Biochemist: The target is an HPt domain-containing protein from Bacteroidota: MVDRNNFRETYQIFDQDVIIEIINIYIDEYPEKLEKLARNIQERDLKSLRFNVHNLKGVLSNFSAPEAFEMIRNFEKMVVDLLEGNIQDLDETVFENQLSEIKTAVIKVGEELKTIKQEMEKGEFNFHPNG

The starting binder is a nanobody, numbered sequentially along its chain: QVQLVESGGGLVQAGGSLRLSCAASGSTLSDSDLGWYRQAPGKERELVAAIIPLPGKTYYADSVKGRFTISRDNAKNTVYLQMNSLKPEDTAVYYCAAVIHELFKAYWGQGTQVTVSS

Predicted structure:
Amino acid sequence: MVDRNNFRETYQIFDQDVIIEIINIYIDEYPEKLEKLARNIQERDLKSLRFNVHNLKGVLSNFSAPEAFEMIRNFEKMVVDLLEGNIQDLDETVFENQLSEIKTAVIKVGEELKTIKQEMEKGEFNFHPNG
Amino acid sequence: QVQLVESGGGLVQAGGSLRLSCAASGSTLSDSDLGWYRQAPGKERELVAAIIPLPGKTYYADSVKGRFTISRDNAKNTVYLQMNSLKPEDTAVYYCAAVIHELFKAYWGQGTQVTVSS
């Protein structure tokens, strides 16, 4: 999920302890963010769903995970289309299936980030590699 | 094409202030991670300030804390660096940088010169 070379290249503009901090926040918070999405679907609260999926997309975008980002972006587009009347019915099965795929991707990104964080703490994931 | 263009540099007396601007075109900065770097003659480029909008973190180098403020104006697609209490050691070329999340890539401006005279 995480493109490690891209992550190293694009996020070298930050200090390592900043990157570790945002990884920790992601890992600690993503279970509740996913639970909010599930609850918004069950309650048909589309305005909250739009807000919460946009927030998850923004948080995830820090980690060079293009597949996971695209899944969430496509889900957000579907929610926006429903809110704007471009599609008329919430097909709860479609939303639940897509959310299930997003959950799997979000968890996998979290596990890969745990590995990257451990490497950073050991000095084995350098943002400024020697030539 | 994504482009970042810095402005607002110049010559200023020690103790003075400058505001640097970085205008983006070809992409929106609203969710982008943003930073300012500087490079003095004969030195390595160093990070000065950064914004990570989600989860909402701001970073400053120790040498500029309390004197410099990074901010952005999403309506103008512009990031700023307010530099107060300037010192001769702040003399450098200042570069704007952005990570554009949809492109998964960092972009750099061409730089603006700041010169602080005693």

Where do they meet?

Structural biologist: On a mostly helical surface. The binder's CDR2 covers target Phe14, Val18, Ile22 and Ile25, beside acidic Glu21. CDR3 reaches target Asn6 to Ile13 and Ser61 to Phe69, and the framework also touches Ile13. All structures here, and all verdicts on whether binding rises, falls or holds, are computed rather than measured.

Biochemist: The first round is Pro55→Val/Ala106→Leu. What do the original residues touch?

Structural biologist: In CDR2, Pro55 rests on target Ile22 and Ile25; in CDR3, Ala106 meets Thr10. The pair is predicted to be beneficial and becomes the template. Val55 lies against Glu21 and Ile22, while Leu106 reaches Gln12 and Ile13. Binder Leu54 gains contact with Ile25 and Phe63, though it and Asp33 lose hydrogen bonds. Better nonpolar packing probably compensates, but neither mutation can be credited alone.

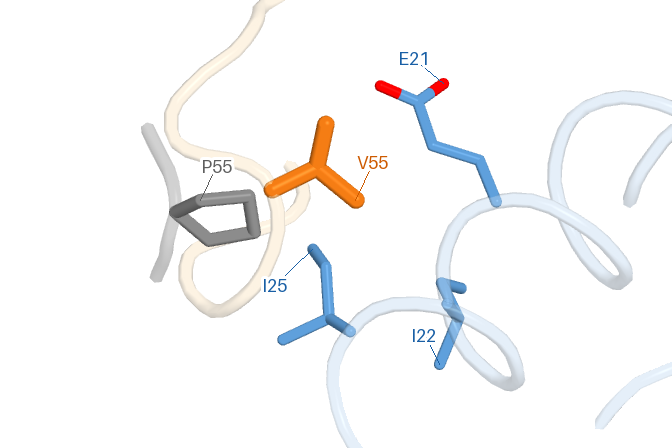
Pro55→Val near target Glu21, Ile22 and Ile25, with the old binder laid onto the new pose (old side chain gray, new orange, target blue). Only one of the repeated predictions is pictured each time, with dashes for its possible hydrogen bonds; the discussion ignores those that don't recur across predictions.

Biochemist: What about Ile52→Val/Tyr59→Trp in CDR2?

Structural biologist: Ile52 contacts target Phe14 and Ile22; Tyr59 touches Val18 and hydrogen-bonds to Glu21. This variant scores below the template. Val52 keeps only Ile22, and Trp59 bonds to Asp15 in place of tyrosine's partners. Either loss could be responsible.

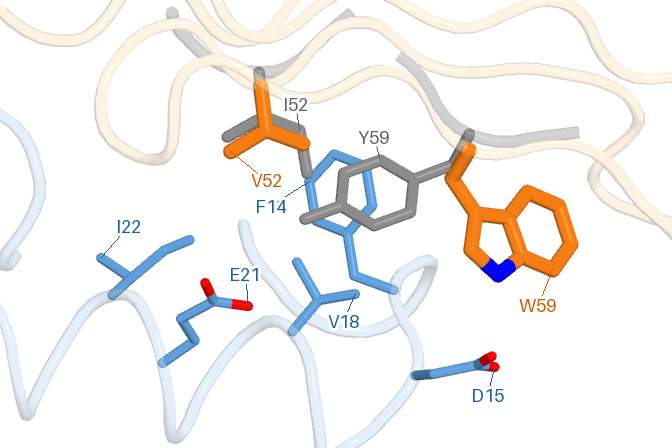
Ile52→Val/Tyr59→Trp with target Phe14, Asp15, Val18, Glu21 and Ile22.

Biochemist: And Phe104→Tyr alone?

Structural biologist: This CDR3 ring lies across target Ser64, Ala65, Pro66 and Phe69, and its backbone hydrogen-bonds to Asn6. The mutation is predicted to be neutral, so the template stays. Tyrosine retains Asn6, Ser64 and Pro66, which apparently suffices, and its hydroxyl finds no partner.

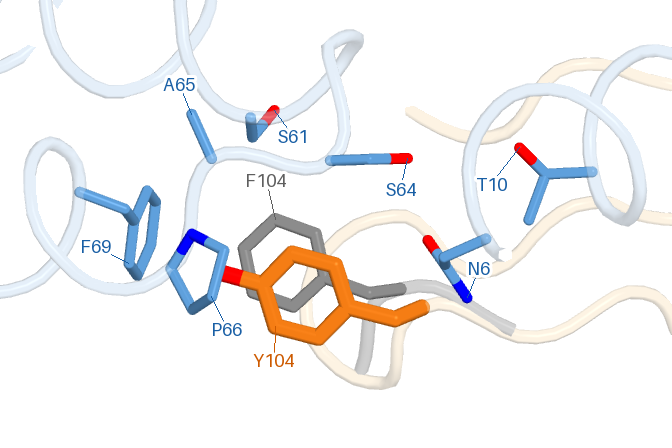
Phe104→Tyr with target Asn6, Ser64, Ala65, Pro66 and Phe69.

Biochemist: How does Tyr59→Trp/Phe104→Leu/Leu106→Tyr fare?

Structural biologist: Tyr59 holds target Val18 and Glu21, Phe104 covers the Pro66 patch, and Leu106 meets Gln12 and Ile13. Replacing them is expected to hurt greatly. No reliable pose emerges, so new contacts can't be read and the cause stays open.

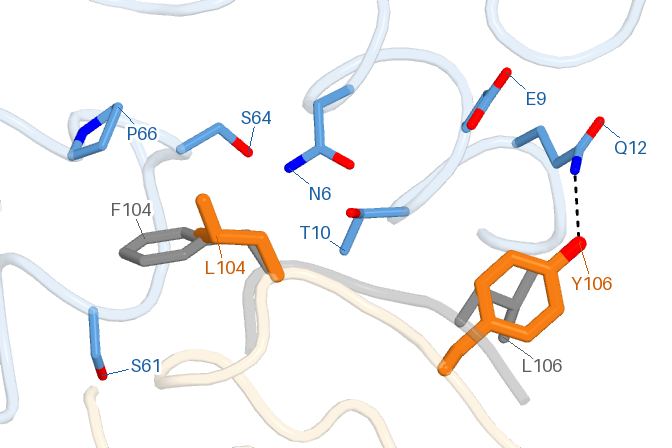
Phe104→Leu and Leu106→Tyr with target Asn6, Thr10, Gln12, Ser64 and Pro66.

Biochemist: Next comes Asp31→Thr/Ser32→Ala/Ile52→Val.

Structural biologist: Asp31 and Ser32, in CDR1, have no lasting contact with the target, while Ile52 sits on Phe14 and Ile22. The combination is predicted to bind better and becomes the template. Val52 keeps both partners and the CDR1 positions still make no steady contact, so the interface doesn't explain the gain. It does suggest that Trp59 was the liability when paired with Val52 earlier.

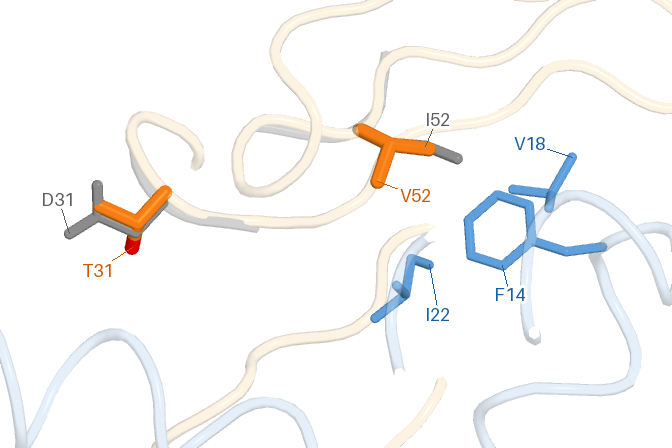
Ile52→Val and Asp31→Thr with target Phe14, Val18 and Ile22.

Biochemist: What happens with Val52→Ile/Val55→Gly/His101→Pro?

Structural biologist: Val52 touches target Phe14 and Ile22, and Val55 spans Glu21, Ile22 and Ile25. His101, in CDR3, lies against Ser61 and hydrogen-bonds to Asn62. The result scores far below the template. Ile52 adds Val18, but Gly55 only grazes Ile25, Pro101 loses Asn62, and binder Tyr59 swaps Glu21 for Asp15. Lost packing and a lost side-chain hydrogen bond plausibly both contribute.

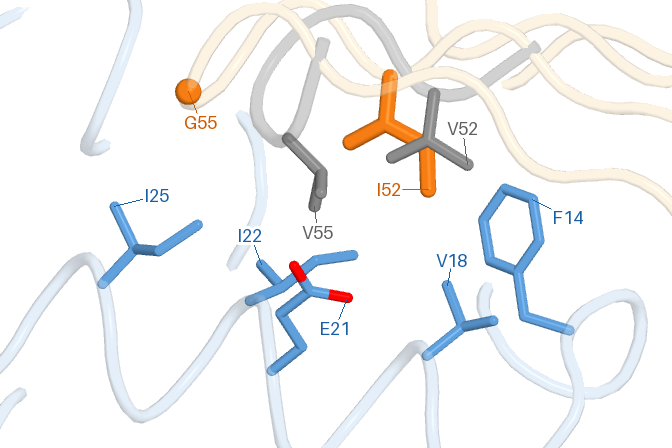
Val52→Ile and Val55→Gly with target Phe14, Val18, Glu21, Ile22 and Ile25.

Biochemist: And Lys57→Tyr/Lys105→Asn?

Structural biologist: Lys57, in CDR2, forms a salt bridge with target Glu21; Lys105, in CDR3, just brushes Thr10. These mutations are predicted to be strongly deleterious, and the binder has no dependable placement. I suspect the missing salt bridge, although both positive charges go together.

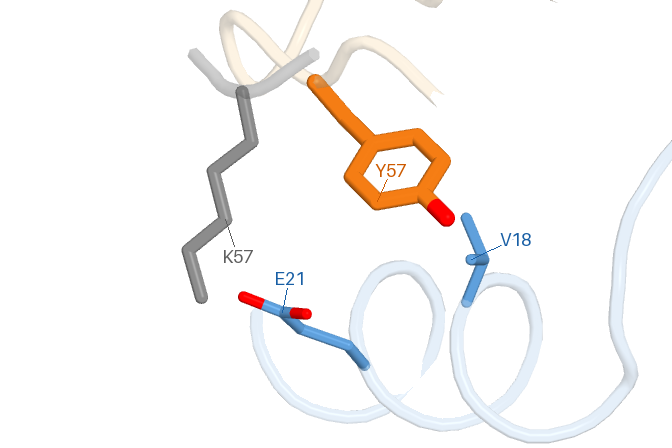
Lys57→Tyr with target Val18 and Glu21.

Biochemist: Where does Ala32→Ser/Val55→Ala/Leu106→Ser land?

Structural biologist: Ala32 has no stable partner, Val55 covers target Glu21, Ile22 and Ile25, and Leu106 contacts Gln12 and Ile13. This set is expected to reduce affinity. Ala55 hardly reaches valine's partners, Ser106 only skims Glu9 and Thr10, and binder Leu54 takes over Ile22 from Val52. The shorter side chains probably leave nonpolar surface poorly covered.

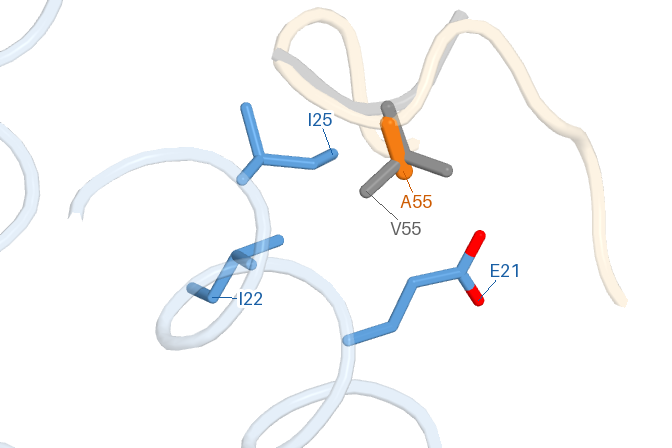
Val55→Ala with target Glu21, Ile22 and Ile25.

Biochemist: Then Lys57→Thr/Phe104→Tyr?

Structural biologist: Lys57 pairs with target Glu21, and Phe104 lies along Ser61 and the Pro66 patch. The variant is predicted to bind worse. Thr57 has no persistent contact, while Tyr104 keeps Asn6, Ser64 and Pro66 as before. Since that tyrosine alone was neutral on an earlier template, the broken salt bridge is the likelier cause.

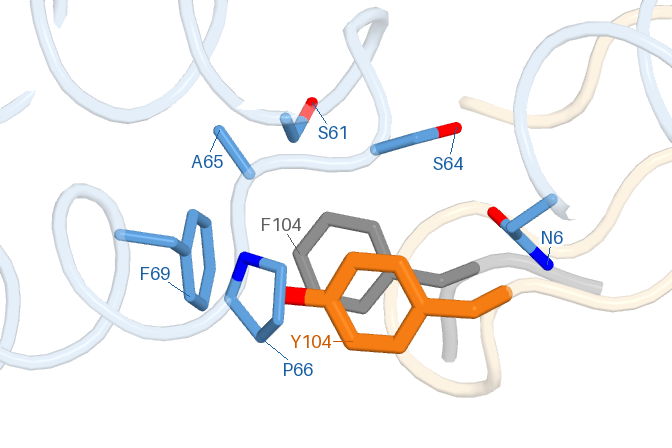
Phe104→Tyr with target Asn6, Ser61, Ser64, Pro66 and Phe69.

Biochemist: What of Val55→Ser/Leu106→Val?

Structural biologist: Val55 sits against target Glu21, Ile22 and Ile25, and Leu106 against Gln12 and Ile13. Together the mutations are expected to hurt badly. Ser55 makes only glancing contact, Val106 settles on Glu9 and Thr10, and binder Val52 loses Ile22. Serine seems a poor match for the isoleucines, and valine at 106, though nonpolar, appears too short for Ile13.

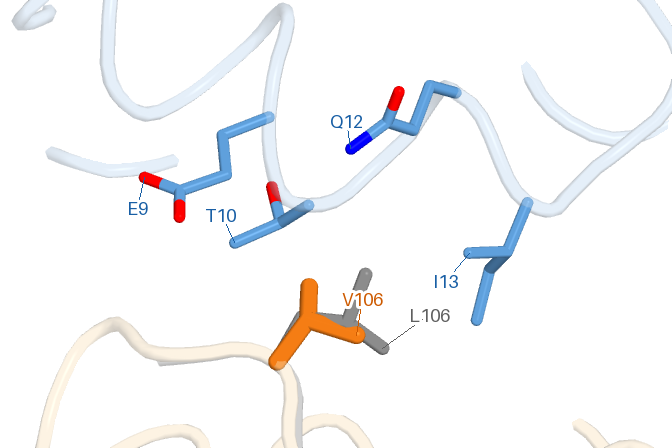
Leu106→Val with target Glu9, Thr10, Gln12 and Ile13.

Biochemist: How about Val52→Glu/Leu54→Asp/Leu106→Trp?

Structural biologist: Val52 meets target Phe14 and Ile22, Leu54 nestles among Ile25, Val59, Asn62 and Phe63, and Leu106 touches Gln12 and Ile13. This design scores far below the template, with no trustworthy pose. Burying carboxylates on a greasy patch near Glu21 should be costly, and tryptophan may crowd its site, but the effects can't be separated.

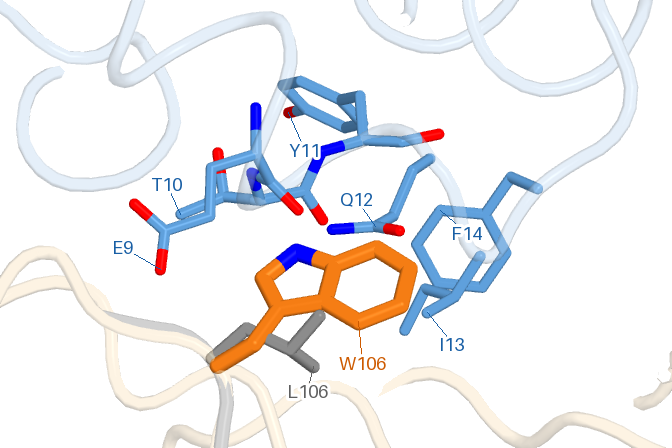
Leu106→Trp near target Thr10, Gln12 and Ile13, with the variant laid onto the earlier design's pose.

Biochemist: And Val52→Ile/Leu106→Ser?

Structural biologist: The template has Val52 on target Phe14 and Ile22, and Leu106 on Gln12 and Ile13. The pair is expected to reduce affinity sharply. Ile52 keeps the same partners, but Ser106 scarcely reaches Glu9, and binder Val55 slips off Ile22. Losing leucine's packing probably matters, and the larger residue at 52 may displace its neighbor.

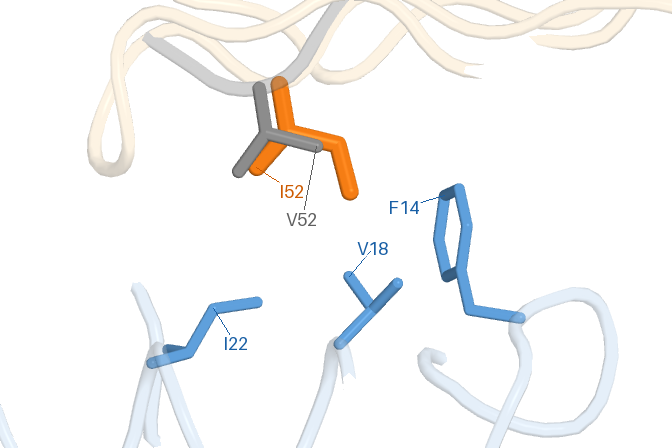
Val52→Ile with target Phe14, Val18 and Ile22.

Biochemist: What does Val55→Ala/Leu106→Ser do?

Structural biologist: It replaces the valine on target Glu21, Ile22 and Ile25 and the leucine on Gln12 and Ile13. It is predicted to be deleterious, much as when Ala32→Ser accompanied it, so the decline doesn't require that CDR1 mutation. Ala55 makes only faint contact. Ser106 hydrogen-bonds to the Glu9 backbone, which apparently can't offset the packing lost at these positions.

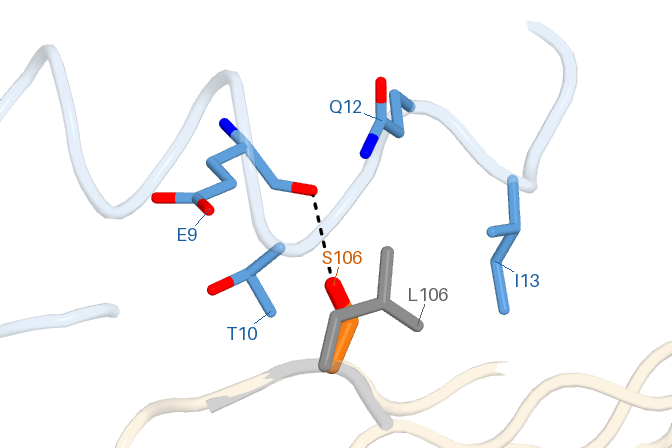
Leu106→Ser with target Glu9, Thr10, Gln12 and Ile13.

Biochemist: And Val99→Ile by itself?

Structural biologist: In the template, this CDR3 valine touches only target Thr10. The mutation is expected to enhance affinity and is carried forward. Ile99 keeps Thr10 and extends to Tyr11 and Ile13. Its extra carbon likely fills space against those side chains, outweighing the contacts lost between binder Ala50 and Phe14 and between Val55 and Ile25.

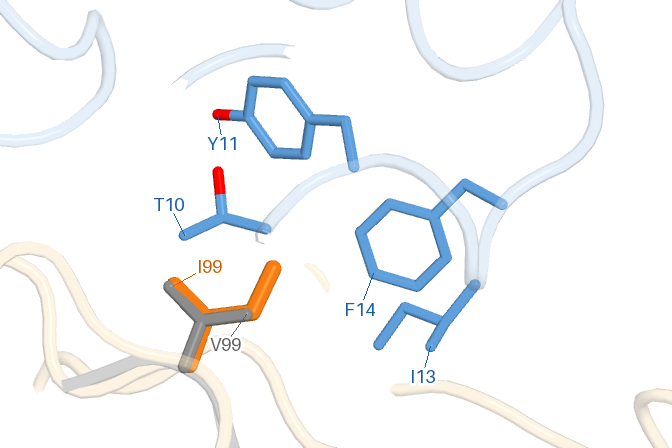
Val99→Ile with target Thr10, Tyr11, Ile13 and Phe14.

Biochemist: What follows from Leu54→Ile/Lys57→Asp?

Structural biologist: Leu54 contacts target Ile25, Val59, Asn62 and Phe63, and Lys57 bridges to Glu21. The variant is predicted to bind worse than the template. Ile54 trades Val59 for Ile22, and Asp57 has no steady partner. Putting a negative charge near Glu21 is the likelier problem, though the shifted packing may contribute.

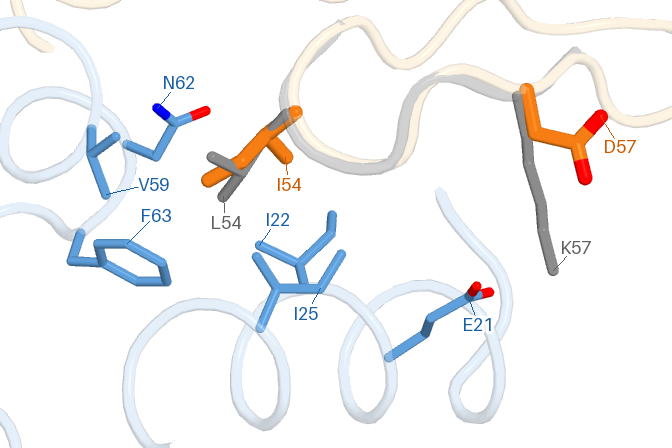
Leu54→Ile/Lys57→Asp with target Glu21, Ile22, Ile25, Val59, Asn62 and Phe63.

Biochemist: Which design comes out best overall?

Structural biologist: The one carrying Asp31→Thr/Ser32→Ala/Ile52→Val/Pro55→Val/Val99→Ile/Ala106→Leu. It is predicted to bind far better than the start, and its interface is modelled with confidence: QVQLVESGGGLVQAGGSLRLSCAASGSTLSTADLGWYRQAPGKERELVAAIVPLVGKTYYADSVKGRFTISRDNAKNTVYLQMNSLKPEDTAVYYCAAIIHELFKLYWGQGTQVTVSS

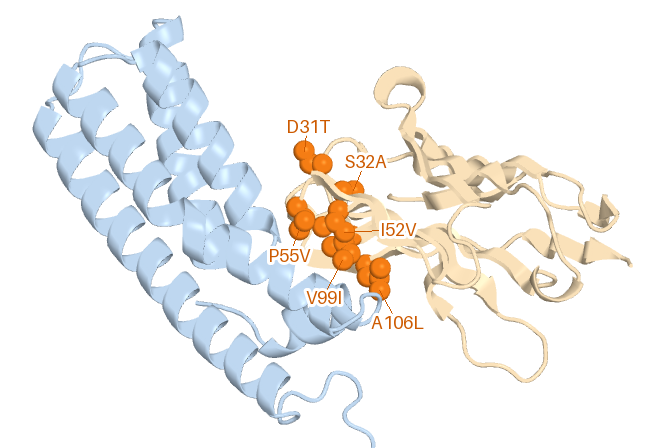
The whole final complex, with the target pale blue, the binder pale orange and side chains that differ from the start as orange spheres.

Biochemist: So what does this target want from a binder?

Structural biologist: The predictions favor well-fitted aliphatic side chains on two nonpolar patches. In CDR2, Val52, Leu54 and Val55 cover target Phe14, Ile22, Ile25 and Phe63. In CDR3, Ile99 and Leu106 converge on target Ile13, alongside the binder's framework residues Tyr37 and Trp108. Of the retained mutations, only Val99→Ile shows a predicted benefit in isolation.

Around those patches, the models favor keeping binder Lys57 and Tyr59 to pair with target Glu21, His101 to hydrogen-bond with Asn62, and phenylalanine or tyrosine at 104 over Pro66.

They argue against acids at binder positions 52 and 54, losing the positive charge at 57, tryptophan at 59, glycine, alanine or serine at 55, and either shorter or aromatic residues at 106. Those warnings come from combined mutations, so each is an inference about an individual position.